User: The target is an iron-sulfur cluster assembly accessory protein from Actinomycetes.

Target sequence: MTDTLTHGLEITEAAKAELRRHIESADLSDLAEGEKLRLRVEVKVGGCAGFQYLPFVLTPELREDDLVKDFDGVEVVVDGMSAPFINGATFDFVDTFQKRSFEIDNPNSQGTCACGSSFN

Starting nanobody, numbered sequentially along the chain: QVQLVESGGGLVQAGGSLKVSCAASGRSLRNYPMAWFRQAPGKEREFVSGISWLELTEYADSVKGRFTISRDNTKNTVSLQMDSLKPEDTAVYYCAAADKNYLNLGPESWYDYWGQGTQVTVSS

Advisor: Every structure and every effect on binding here is computed from a model's assessment of the interface, and none is measured.

User: What does Leu103 to Lys do in the binder's CDR3?

Advisor: The predicted effect is strongly negative. Leu103 rests against the target's His22, Phe56, Leu58 and Phe102, and forms a backbone hydrogen bond with Phe56. The lysine design cannot be placed reliably, probably because burying a charge among these mostly nonpolar groups is costly. The starting design remains the parent.

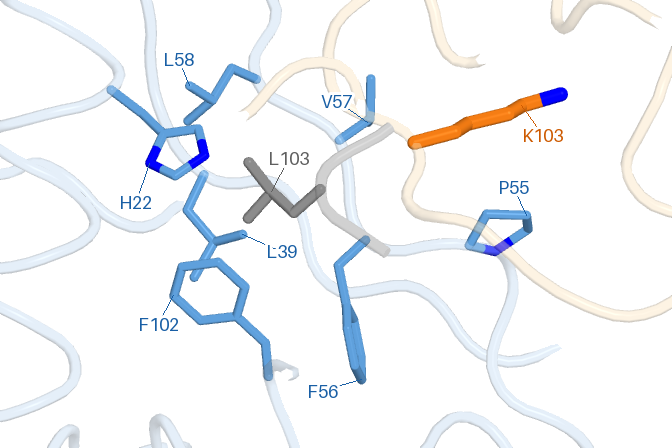
Leu103 to Lys, overlaid on the parent's pose near target Phe56, Leu58 and Phe102, with the old side chain gray, the new one orange and target residues blue. Each close-up shows one of several predicted models, with close polar atoms joined by dashes; the discussion ignores those that don't recur across predictions.

User: What about Leu54 to Ile in CDR2, with Asn104 to Gly in CDR3?

Advisor: This pair is computed to be unfavorable. Leu54 lies against the target's helical Arg21 and His22, while Asn104 touches target Ser101 and Phe102 and hydrogen bonds to the latter's backbone. Glycine removes that side chain and may loosen the loop, but the new pose is uncertain and neither mutation can be singled out.

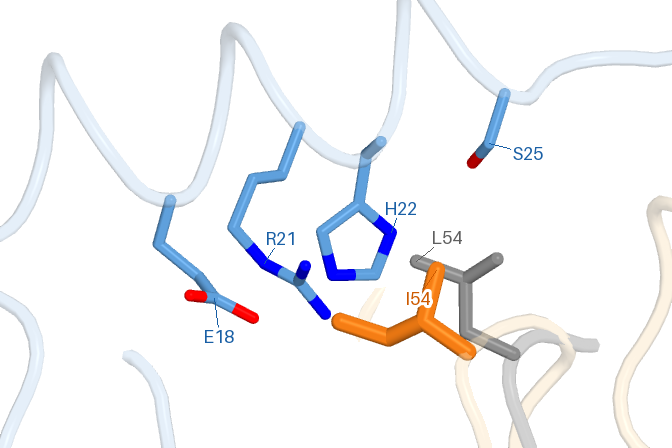
Leu54 to Ile beside target Glu18, Arg21, His22 and Ser25.

User: And Leu54 to Phe with Leu103 to Tyr?

Advisor: The predicted effect is negative. Both leucines already contact the target, so larger rings may crowd its helix or the pocket around binder position 103. With no dependable pose, that remains an inference.

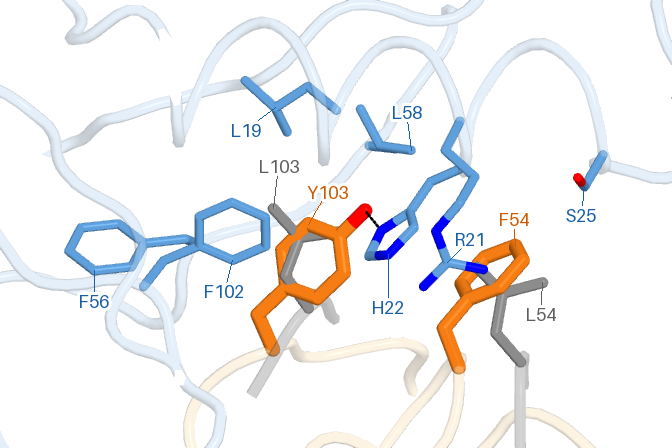
Leu54 to Phe and Leu103 to Tyr near target Arg21, His22, Phe56 and Phe102.

User: How does Leu54 to Val fare?

Advisor: It is computed to be favorable. Valine keeps the contacts with target Arg21 and His22. Elsewhere, the binder's Trp53 gains a hydrogen bond to the His22 backbone, and its Leu103 reaches target Leu19. The shorter side chain may let the binder settle closer to the helix. This design becomes the parent.

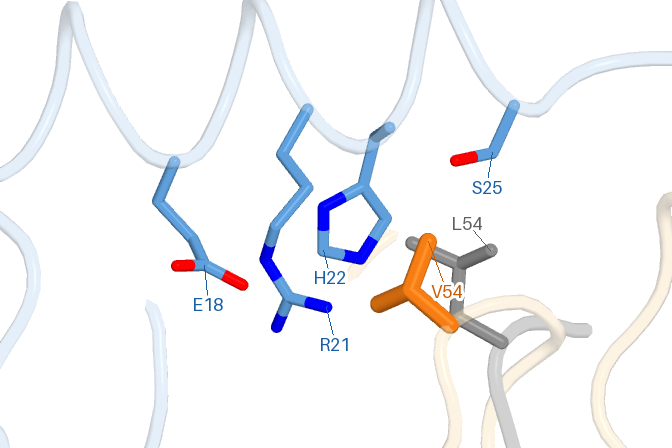
Leu54 to Val beside target Arg21, His22 and Ser25.

User: What happens with Asn31 to Ile in CDR1?

Advisor: Here the predicted effect is negative. Asn31 touches Ala26 and Asp27 in a target loop and hydrogen bonds to the Asp27 backbone. Isoleucine still touches Asp27, but its side chain cannot form that bond. The binder's Val54 also loses contact with target Arg21.

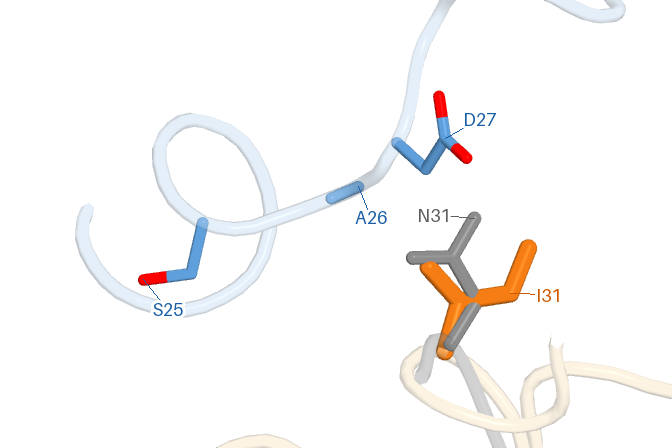
Asn31 to Ile beside target Ser25, Ala26 and Asp27.

User: And Leu103 to Ile?

Advisor: The computed effect is about neutral. Isoleucine keeps the backbone bond to target Phe56 and most of the surrounding contacts, exchanging target Leu19 for Phe91. The binder's Leu56 also picks up target Glu18. The pocket appears to accept either aliphatic shape, and the parent keeps its leucine.

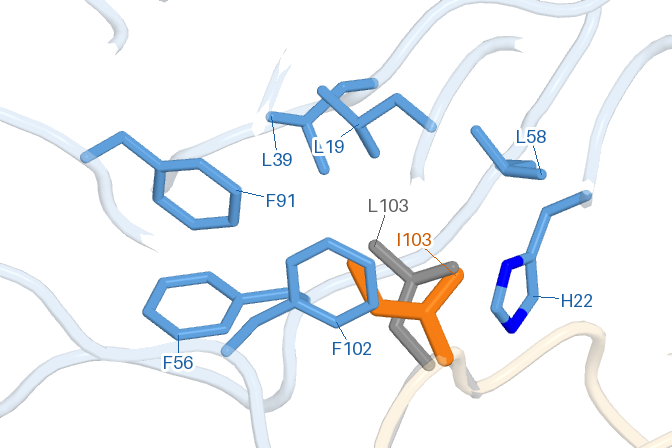
Leu103 to Ile among target Leu19, His22, Phe56, Leu58, Phe91 and Phe102.

User: What about Leu103 to Lys together with Asn104 to Asp?

Advisor: That is computed to be highly unfavorable, and no reliable pose emerges. Lysine again puts a charge where leucine fills a nonpolar pocket, and aspartate lacks the amide hydrogen bond donor that asparagine offers to target Phe102. Lysine alone does similar predicted damage in the starting design, so the aspartate's share is unknown.

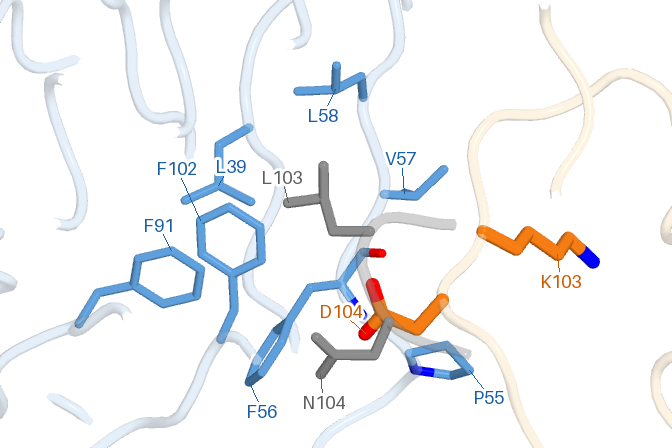
Leu103 to Lys and Asn104 to Asp, overlaid on the parent's pose near target Phe56, Leu58 and Phe102.

User: How do Ser52 to Asn and Val54 to Asp behave in CDR2?

Advisor: Their predicted effect is essentially neutral. Ser52 only grazes target His22, whereas asparagine hydrogen bonds to it. Asp54 keeps valine's contacts and adds hydrogen bonds to target His22 and Ser25, but sits near the like charge of target Glu18. Repulsion may offset the new bonds. The parent is unchanged.

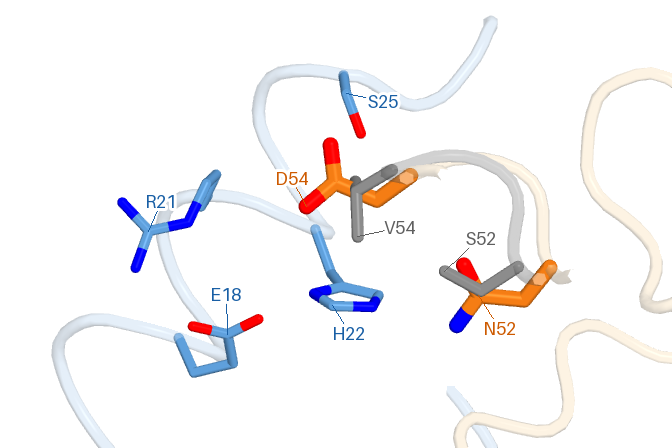
Ser52 to Asn and Val54 to Asp near target Glu18, Arg21, His22 and Ser25.

User: What does Trp53 to Thr do in the same loop?

Advisor: The predicted effect is positive. Tryptophan lies against target His22, Ser25 and Leu58 and bonds to the His22 backbone, while threonine merely brushes His22 and Ser25. However, the binder's Arg30 gains a hydrogen bond to the Ser25 backbone. Removing the bulky ring may let CDR1 sit better, though the contacts only partly explain the gain. Thr53 joins Val54 in the parent.

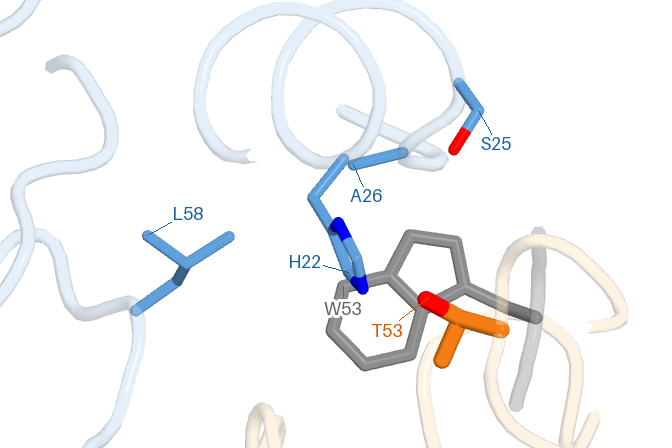
Trp53 to Thr near target His22, Ser25, Ala26 and Leu58.

User: And Thr53 to Gln, with Lys100 to Leu in CDR3?

Advisor: Together they are computed to be unfavorable. Glutamine retains only a faint contact with target His22, and leucine, like lysine, just skims target Val57. Such small contact changes do not explain the result.

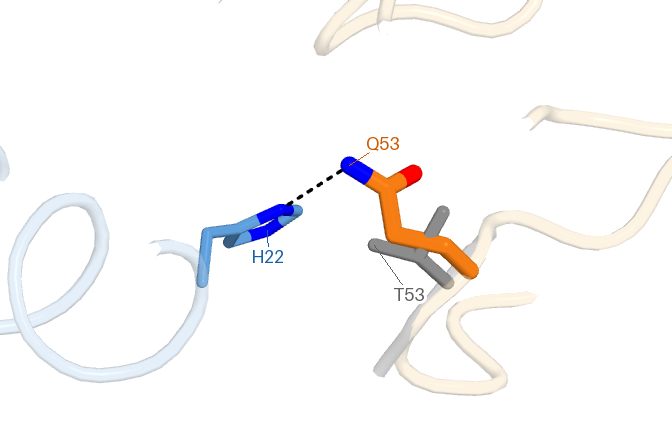
Thr53 to Gln beside target His22.

User: What about Asn31 to Leu, with Asn101 to Phe in CDR3?

Advisor: The predicted effect is negative, by a wide margin. Leu31 still touches target Ala26 and Asp27 but loses the hydrogen bond. Phe101 keeps asparagine's backbone bond and contact with target Leu58, and adds target Leu37. Meanwhile, binder Arg30 loses its close contact with target Asp27, as does binder Asn104 with target Phe102. The added nonpolar contact apparently cannot make up for these losses, though neither mutation is isolated.

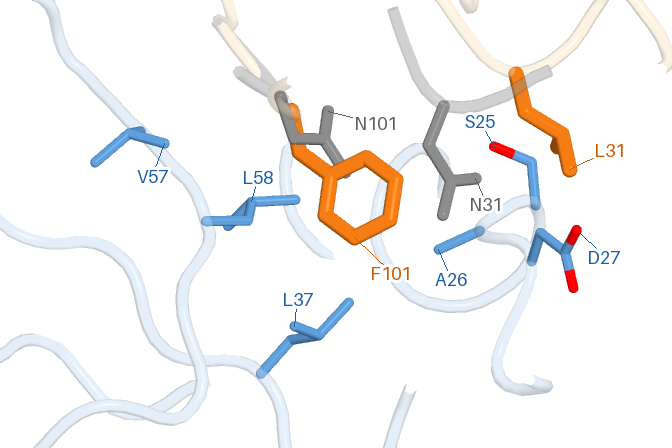
Asn31 to Leu and Asn101 to Phe near target Ala26, Asp27, Leu37 and Leu58.

User: How does Asn31 to Ile fare in the parent carrying Thr53?

Advisor: It is again computed to be unfavorable. The bond to the target's Asp27 backbone and the Ala26 contact disappear, along with the bond from binder Arg30 to target Ser25. This suggests that asparagine helps hold CDR1 against this stretch of backbone.

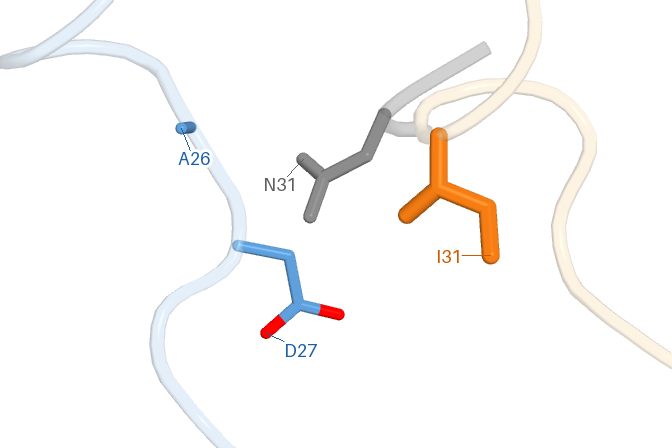
Asn31 to Ile beside target Ala26 and Asp27.

User: And Asn101 to Gly with Leu103 to Asp?

Advisor: A large negative effect is predicted. In the parent, these residues pair their backbones with target Leu58 and Phe56. The new design has no trustworthy pose. Glycine may make the segment too flexible, and aspartate would bring a charge into the nonpolar pocket.

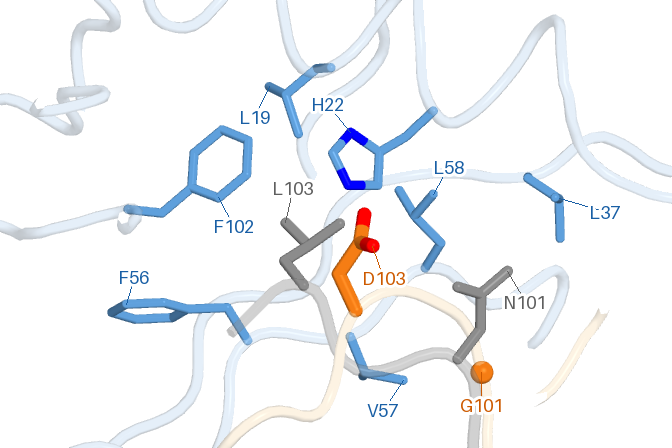
Asn101 to Gly and Leu103 to Asp, overlaid on the parent's pose near target Phe56, Leu58 and Phe102.

User: What about Leu56 to Tyr in CDR2, with Asn104 to Thr?

Advisor: This combination is computed to be favorable. Leu56 touches target Phe93 and Arg100, and tyrosine keeps only Arg100, whose charged group can suit an aromatic ring. Thr104 stays against target Phe102 but gives up the hydrogen bond and the Ser101 contact. Binder Lys100 now sits more firmly on target Val57. The contacts do not clearly account for the gain, and neither mutation earns the credit alone. Both pass into the parent.

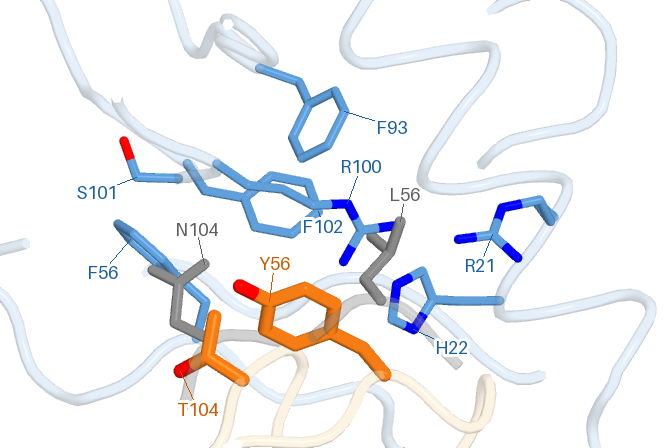
Leu56 to Tyr and Asn104 to Thr near target Phe93, Arg100, Ser101 and Phe102.

User: What does Val54 to Pro do?

Advisor: Its predicted effect is sharply negative. Proline keeps target His22 but loses Arg21, and binder Lys100 slips from target Val57, although binder Thr53 gains a backbone hydrogen bond to His22. Proline's rigid ring may distort CDR2, so the parent keeps valine.

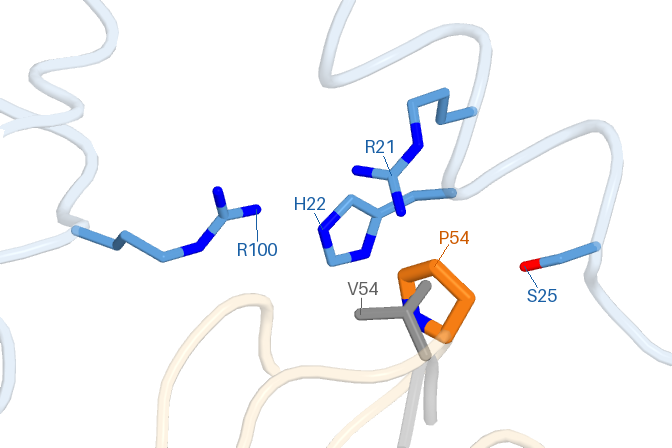
Val54 to Pro near target Arg21, His22, Ser25 and Arg100.

User: Which design is best overall?

Advisor: The one carrying Trp53 to Thr, Leu54 to Val, Leu56 to Tyr and Asn104 to Thr. Its predicted binding is far better than the starting design's, with moderate confidence in the interface.

Final sequence: QVQLVESGGGLVQAGGSLKVSCAASGRSLRNYPMAWFRQAPGKEREFVSGISTVEYTEYADSVKGRFTISRDNTKNTVSLQMDSLKPEDTAVYYCAAADKNYLTLGPESWYDYWGQGTQVTVSS

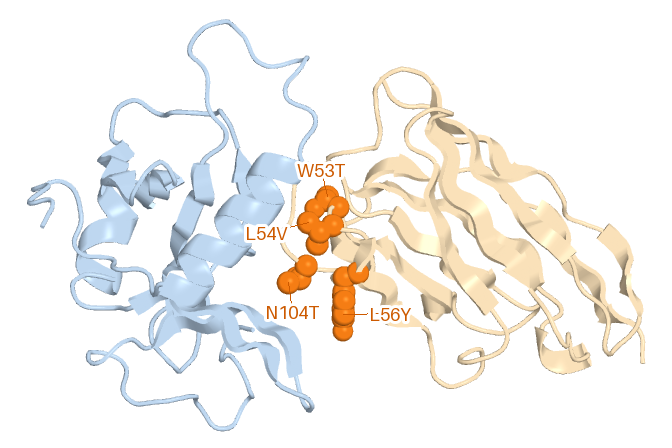
The final complex, with the target pale blue, the binder pale orange and the side chains that differ from the start as orange spheres.

User: What does this target want from a binder?

Advisor: The predictions favor an aliphatic anchor, leucine or isoleucine, at binder position 103, among target His22, Phe56, Leu58 and Phe102. Binder positions 101 and 103 supply backbone bonds to target Leu58 and Phe56, while binder Tyr102 and Trp110 cover target Pro55. In CDR1, Asn31 is preferred for its hydrogen bond to target Asp27, supported by binder Ser28 and Arg30.

Against the target's helix, the predictions favor compact side chains, threonine at 53 and valine at 54. Binder Tyr56 and Thr104 are supported as a pair. They argue against a charge at 103, a nonpolar replacement for Asn31 and proline at 54. Glycine at 101 or 104 and large rings at 54, 101 or 103 also look risky, though these appear only alongside other mutations.